Engineer: The target is S-adenosylmethionine decarboxylase proenzyme from a Euryarchaeota archaeon: MSIGVHLVADLRGVSASKISKLPLMKEIMESAVKSGGLTKIRSHYHQFSPTGVSGVILLAESHLSFHTWPEYGFVALDIFTCGPTENAEAAFEYIIDKLSPVSVEYKKIERGAEFPRGVQKDKSQAAAAIS

The starting design is an 80-residue minibinder: QKHLSIVMYLDDGDSERDARRFALRAAMSAQRVFAGDPKDRGEPLDAVFRFYTKSGKEIIVTAEVTADHIRMRMEVRDLN

Folding the sequences together gives this model.
């Protein structure tokens, strides 16, 4: 049990053309947020020269961020959520499906393992513990 | 060490996408099982998925799965 989970992933063997330019990366990542049922608040992207994109999407549930290295066919990706883990996993599946990596290395990191998830939604349990 | 071997036959359209999608979902499902059993924590599962198409394509997806880690790789071979 934890207040949140951080999904951290390395995607390798990704076609350079898929990860070189901002418009396609933005489309993929924002669609992944929708596909996972996550709620976007706002986002920011940076196009590197001559290629490569970094981005962050602030979510009601936390964030998604990514960095691409087209010269290595590599994407570093993380999704943190204090909502249902399945939503972040679905967004991650969408991204993998679109980027078609040869290999995926994926880690799941529990955050705040000593605290129950969903404390913000059920204040009665937290109030009882304090009272 | 746990081992899993699965053989499946796929249609030729989108076979690599289907193989990758199936293997990833299976690996994630296996990972959820580890989270529910303390005795299985830290013991790796080595999974091999072999997919075949009528056109003679073999797609091999290997995955190592623990409670908090997945490493997955896909290889494609033409058997003709």
């Amino acid at each position: 049990m934890s207040i949140g989970v951080h999904l951290v992933a390395d995607l390798r063997g990704v076609s350079a053309s898929k990860i070189s330019k901002l418009p396609l990366m933005k489309e993929i990542m924002e669609s992944a947020v929708k596909s996972g049922g996550l709620t976007k608040i706002r986002s920011h992207y940076h196009q590197f020269s001559p290629t490569g994109v970094s981005g962050v999407i602030l979510l009601a549930e936390s964030h998604l961020s990514f960095h691409t290295w087209p010269e290595y066919g590599f994407v570093a990706l993380d999704i943190f959520t204090c909502g249902p883990t399945e939503n972040a996993e679905a967004a991650f599946e969408y991204i993998i499906d679109k980027l078609s990596p040869v290999s995926v290395e994926y880690k799941k990191i529990e955050r705040g393992a000593e605290f129950p998830r969903g404390v913000q939604k059920d204040k009665s349990q937290a109030a009882a513990a304090i009272s | 060490q746990k081992h899993l071997s699965i053989v499946m036959y796929l249609d030729d359209g989108d076979s690599e996408r289907d193989a990758r999608r199936f293997a990833l979902r299976a690996a994630m499902s296996a990972q959820r099982v580890f989270a529910g059993d303390p005795k299985d924590r830290g013991e790796p599962l080595d999974a091999v998925f072999r997919f075949y198409t009528k056109s003679g394509k073999e797609i091999i997806v290997t995955a190592e799965v623990t409670a908090d880690h997945i490493r997955m790789r896909m290889e494609v071979r033409d058997l003709n």

Where do they meet?

Analyst: Along a target helix bearing E89, E93, I96 and D97, a loop at S100 and P101, and a strand from V102 to E110. The binder's fourth strand pairs with that strand, while its first helix lies against the target helix. Residues numbered above 80 are the target's; all others, and all substitutions, are the binder's. Every structure and binding effect here is predicted, not measured.

Engineer: Each trial is compared with the best design so far, the baseline. What does Q31W/I70V/R73M do?

Analyst: Predicted affinity falls sharply, and no reliable binding arrangement emerges. In the baseline, helix residue Q31 hydrogen-bonds to target K108, while strand residues I70 and R73 rest against Y106 and S103. Tryptophan may be too bulky and valine too short, but their effects cannot be separated.

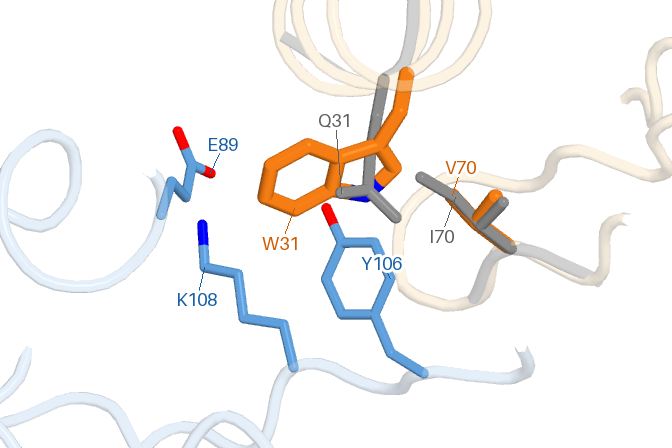
I70V and Q31W near target E89, Y106 and K108, with old side chains gray, new ones orange and target residues blue. Each close-up shows one of several predicted models, with close polar atoms joined by dashes; some don't hold up in repeat predictions, and the text doesn't count them.

Engineer: And R17Y/R20T/M72I?

Analyst: It ranks far lower, again with no dependable placement. Tyrosine cannot replace R17's salt bridge to target D97, and threonine probably lacks R20's reach across I96 and S100 to the P101 backbone. M72 pairs with V104 through its backbone, so isoleucine's effect is less clear.

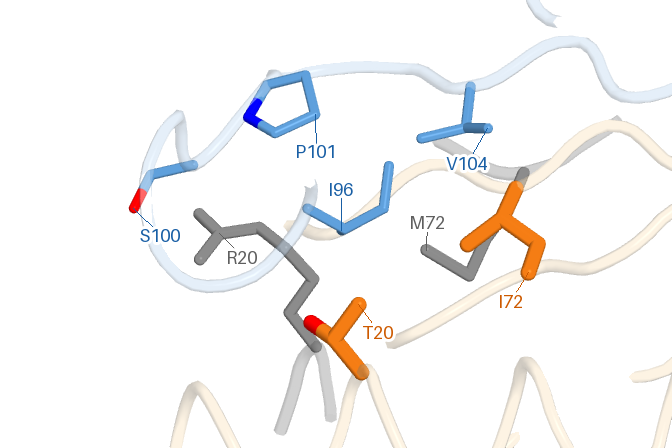
M72I and R20T with target I96, S100, P101 and V104.

Engineer: What about Q31R/D68H/R71T?

Analyst: The calculation strongly disfavors it. R31 gains a salt bridge to target E89 but puts positive charge beside K108, its former hydrogen-bond partner. On the strand, T71 gives up the salt bridge to E105. Loop residue 68 keeps its backbone bond to K108.

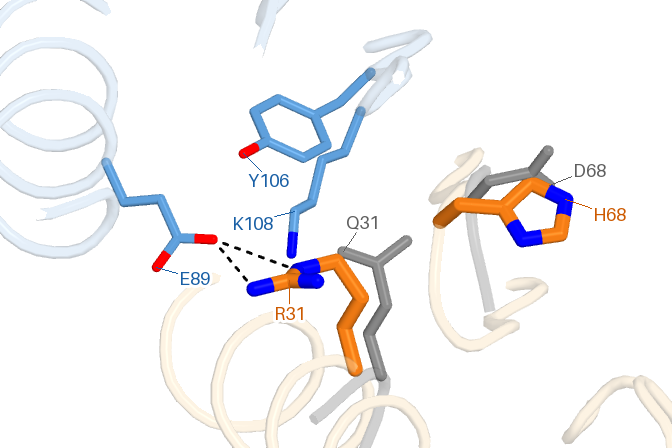
Q31R and D68H with target E89, Y106 and K108.

Engineer: How does R25K/R71K/M74A fare?

Analyst: It is predicted to weaken binding greatly. K25 still pairs with target E93, and A74 keeps the backbone bond to V102. However, K71 only grazes E105, and R20 leaves I96. Conserving a charge need not conserve its salt bridge.

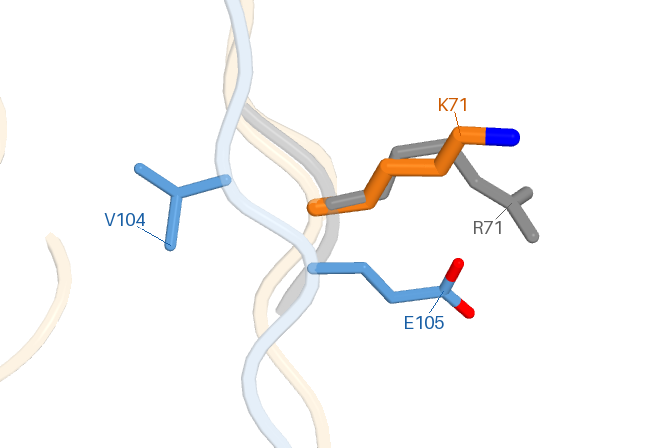
R71K with target V104 and E105.

Engineer: What happens with R32E/R71D/R73D?

Analyst: Predicted affinity drops steeply, and the model cannot settle on a complex. R32 and R71 form salt bridges to target E89 and E105 in the baseline, so acids there plausibly turn attraction into repulsion. D73 adds further negative charge opposite S103.

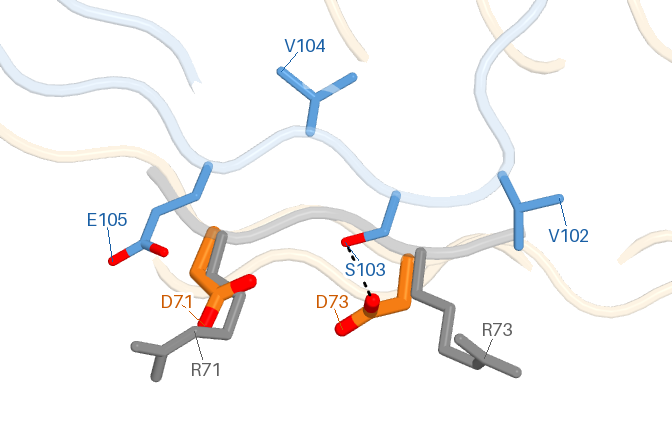
R73D and R71D with target V102, S103, V104 and E105.

Engineer: And M28W/R32Q, both on the helix?

Analyst: That is computed to be very unfavorable. Flexible M28 fits among target E89, F92, E93 and Y106, whereas the rigid tryptophan touches only E89 and F92. Neutral Q32 loses the E89 salt bridge. R17, R20 and L24 also lose contacts, suggesting that the helix shifts.

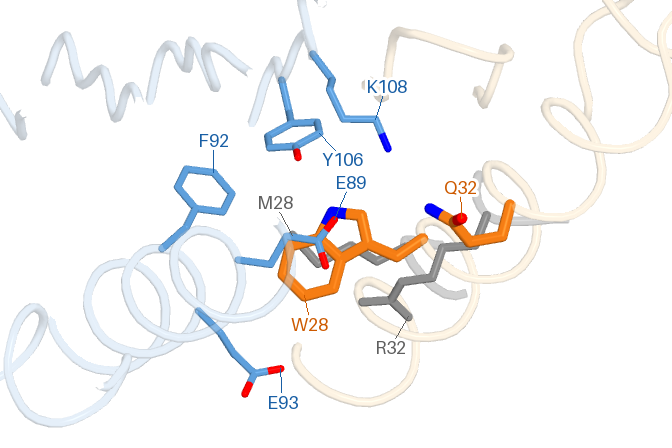
M28W and R32Q with target E89, F92, E93, Y106 and K108.

Engineer: What does R20Y/L24I/I70T give?

Analyst: A far lower rank, with no trustworthy docked structure. In the baseline, R20 and L24 cover target I96, and I70 lies against Y106. The new side chains change the shape of that packing, and threonine adds polarity; any of them could be responsible.

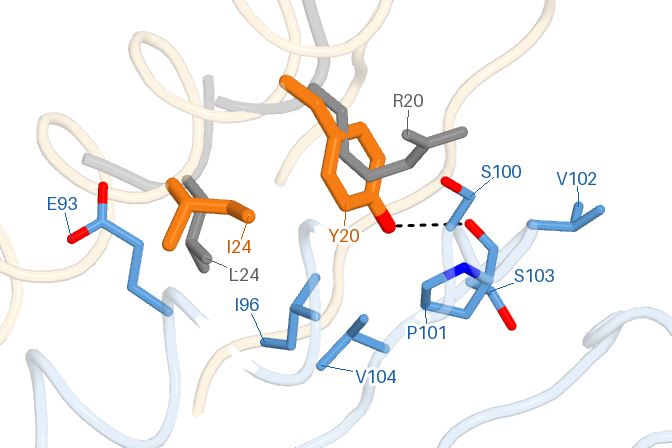
R20Y and L24I with target E93, I96 and S100 through V104.

Engineer: How about S15P/Q31N/V33A?

Analyst: Predicted affinity rises, and this becomes the baseline. N31 keeps the hydrogen bond to target K108 with a shorter amide. Helix positions 15 and 33 make no lasting target contact before or after, and R17 loses some packing against D97. The contacts do not explain the gain or single out a substitution.

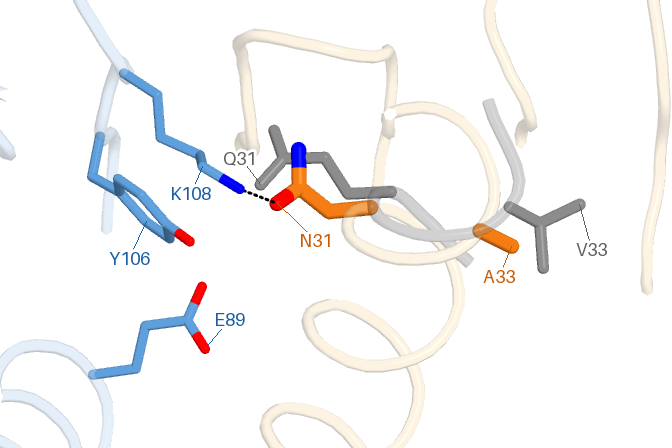
Q31N and V33A with target E89, Y106 and K108.

Engineer: What about I6V/M8K, on the first strand?

Analyst: The rank is essentially unchanged, so the baseline stays. Neither position engages the target with its old or new side chain, which may be why even an added charge passes unnoticed.

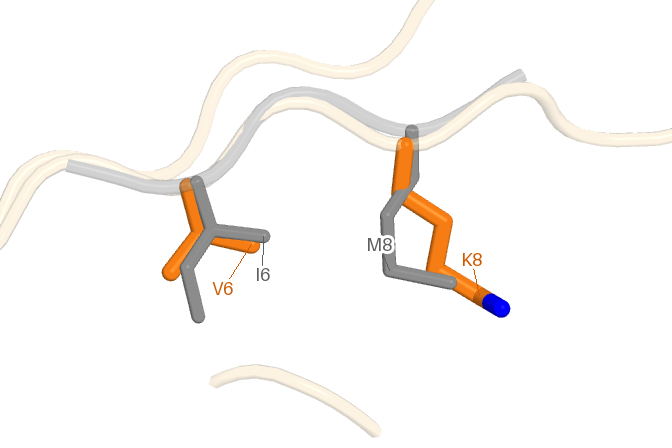
I6V and M8K, with no target residue close enough to draw.

Engineer: And R32L/R73F?

Analyst: It is strongly disfavored by the calculation. Leucine cannot maintain the salt bridge to target E89, and F73 touches V102 but loses S103. Removing both positive charges probably suits this largely acidic site poorly.

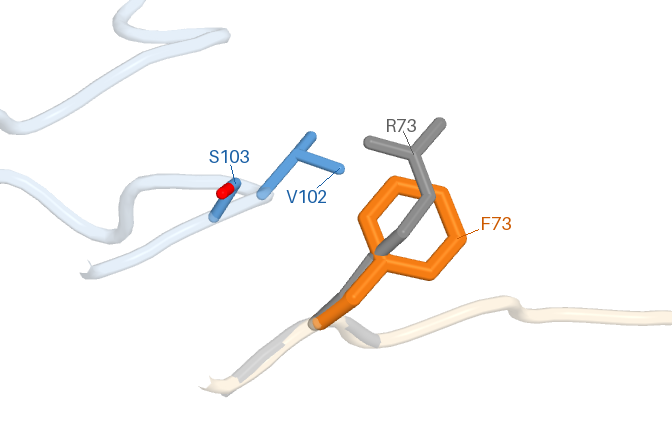
R73F with target V102 and S103.

Engineer: What do the loop substitutions G13E/K39A do?

Analyst: Predicted affinity holds about level, and neither is kept. Both positions stay clear of the target, so charge seems to matter less here than at the interface.

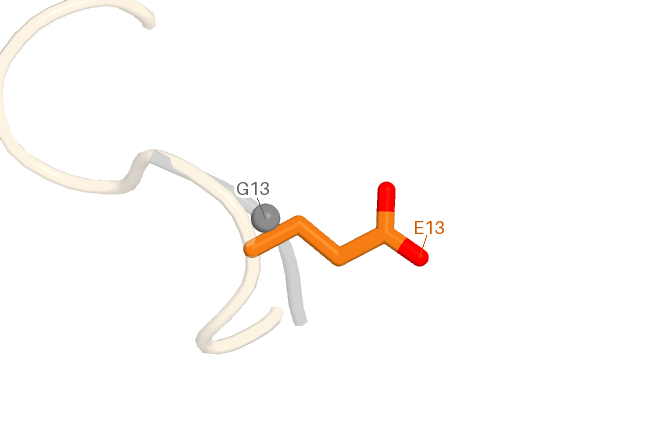
G13E, with no target residue near enough to show.

Engineer: How does L24A/H69L/M72I compare?

Analyst: It ranks much lower. Alanine is too short to retain L24's contacts with target E93 and I96. On the strand, L69 still lies against E105 and K107 but cannot form histidine's hydrogen bond to E105. I72 preserves the backbone pairing, so the losses at 24 and 69 are the more visible suspects.

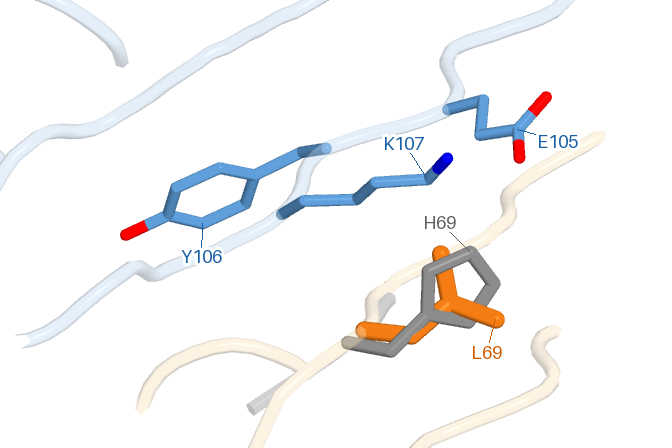
H69L with target E105, Y106 and K107.

Engineer: And M28Y/N31D/R32K?

Analyst: Binding is predicted to weaken markedly. Y28 hydrogen-bonds to the target's E89 backbone but loses F92 and E93. D31 gains a salt bridge to K108 while sitting near the like-charged E89, and K32 switches from E89 to E86. The R17 salt bridge, L24's contact with I96 and D68's backbone bond also go, perhaps outweighing the new bonds.

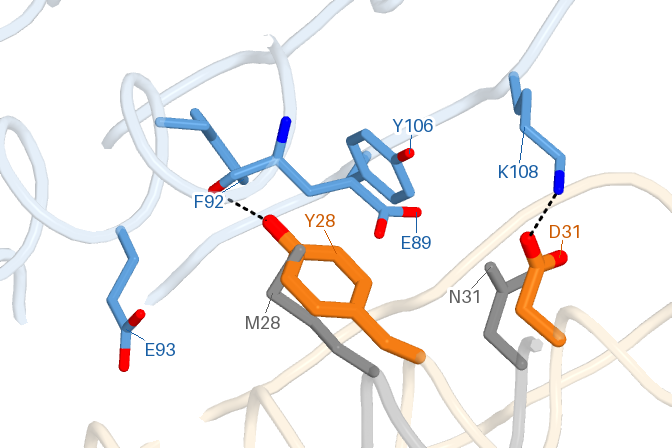
M28Y and N31D with target E89, F92, E93, Y106 and K108.

Engineer: What about A26Q/P44R?

Analyst: The calculation favors it, and both substitutions join the baseline. Neither helix position 26 nor second-strand position 44 holds a target contact before or after, and R25's salt bridge to E93 disappears. Replacing proline could help the strand, since proline lacks a backbone hydrogen-bond donor, but the contacts leave the gain unexplained.

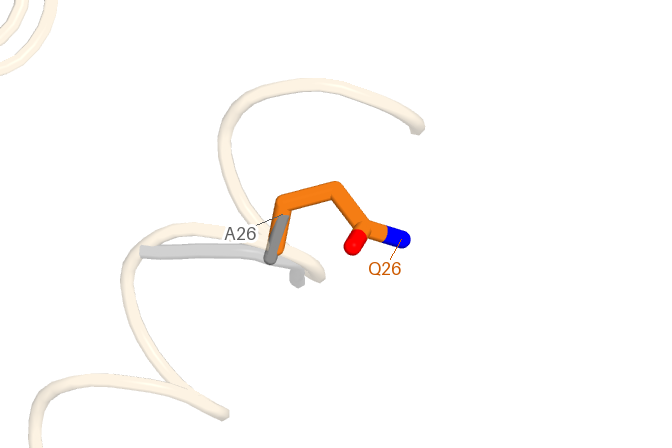
A26Q, with no target residue within drawing range.

Engineer: What does N31F/R41H do?

Analyst: Predicted affinity falls a long way. F31 lies against target Y106 and K108 but cannot hydrogen-bond to the lysine. In the loop, H41 loses arginine's marginal contact with E110. The added aromatic packing apparently fails to repay these losses.

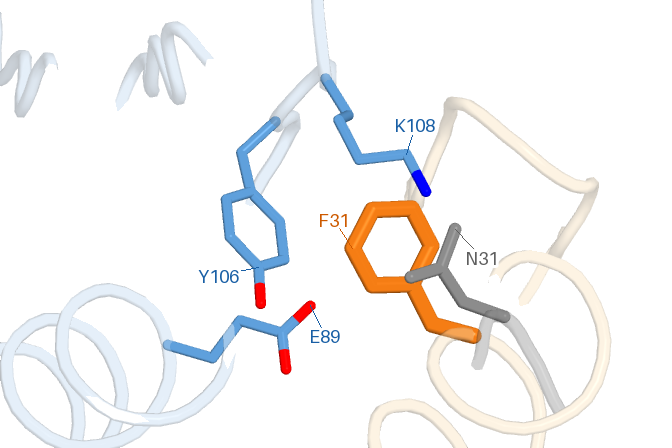
N31F with target E89, Y106 and K108.

Engineer: And R20L/A35V/R73L?

Analyst: It is computed to be unfavorable, though less severely. L20 still covers target I96 and S100 and touches P101, but loses the hydrogen bond there. L73 only skims S103, and helix position 35 remains at the fringe of K108. Retained packing, plus a new M72 backbone bond to S103, may cushion the loss.

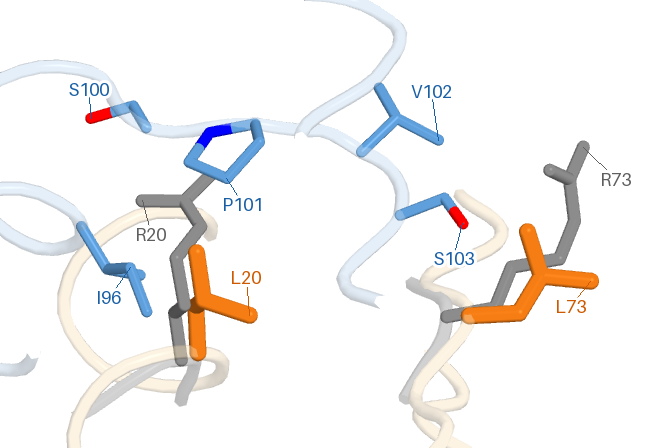
R20L and R73L with target I96 and S100 through S103.

Engineer: How does L24Y/M72T/R73I come out?

Analyst: Far lower in rank. Y24 adds target F92 to its contacts, and R25 regains E93, but M28 moves off E93 toward Y106. T72 keeps the backbone bond to V104, while I73 makes only glancing contact with S103. The larger ring may disturb the helix's fit, though the strand substitutions could matter as much.

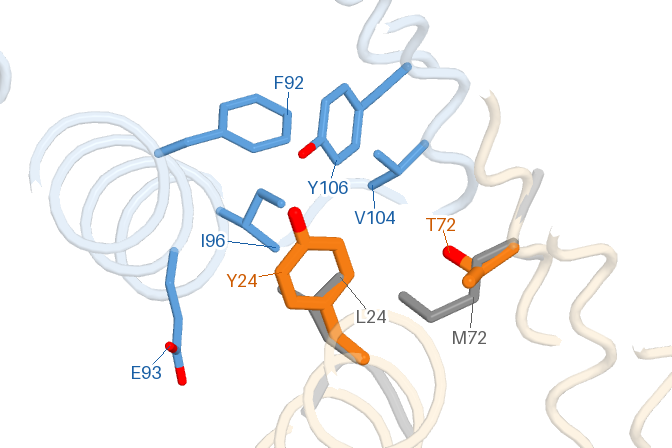
L24Y and M72T with target F92, E93, I96, V104 and Y106.

Engineer: Which design is best overall, and what does this target want?

Analyst: The one carrying S15P/A26Q/Q31N/V33A/P44R, which ranks far above the start and has a confidently predicted interface: QKHLSIVMYLDDGDPERDARRFALRQAMSANRAFAGDPKDRGERLDAVFRFYTKSGKEIIVTAEVTADHIRMRMEVRDLN

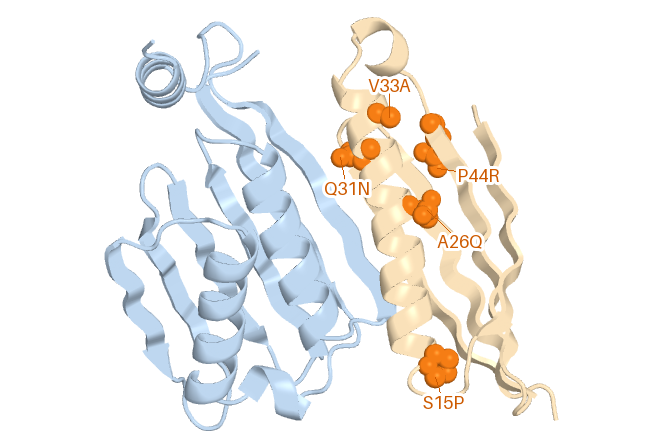
The final complex, with the target pale blue, the binder pale orange and side chains that differ from the start as orange spheres.

Analyst: Every trial combines substitutions, so preferences at single positions are inferences. The predictions favor backbone pairing from binder D68, I70, M72 and M74 to target K108, Y106, V104 and V102. Along that strand, they favor H69 hydrogen-bonding to E105, hydrophobic I70 against Y106, and R73 against S103. Replacing R71 or M72 accompanies lower ranks, although R71's salt bridge is absent from the final model.

On the helix, they favor arginines at 17 and 21 for D97, at 32 for E89 and E93, and at 20 to span I96 and reach the P101 backbone. Medium-sized hydrophobic L24 and M28 fit against the target helix, and a neutral amide at 31 suits K108 with E89 nearby. The calculations argue against acids facing the target's glutamates, aromatic rings at 24, 28 or 31, shrinking L24, and either charge at 31.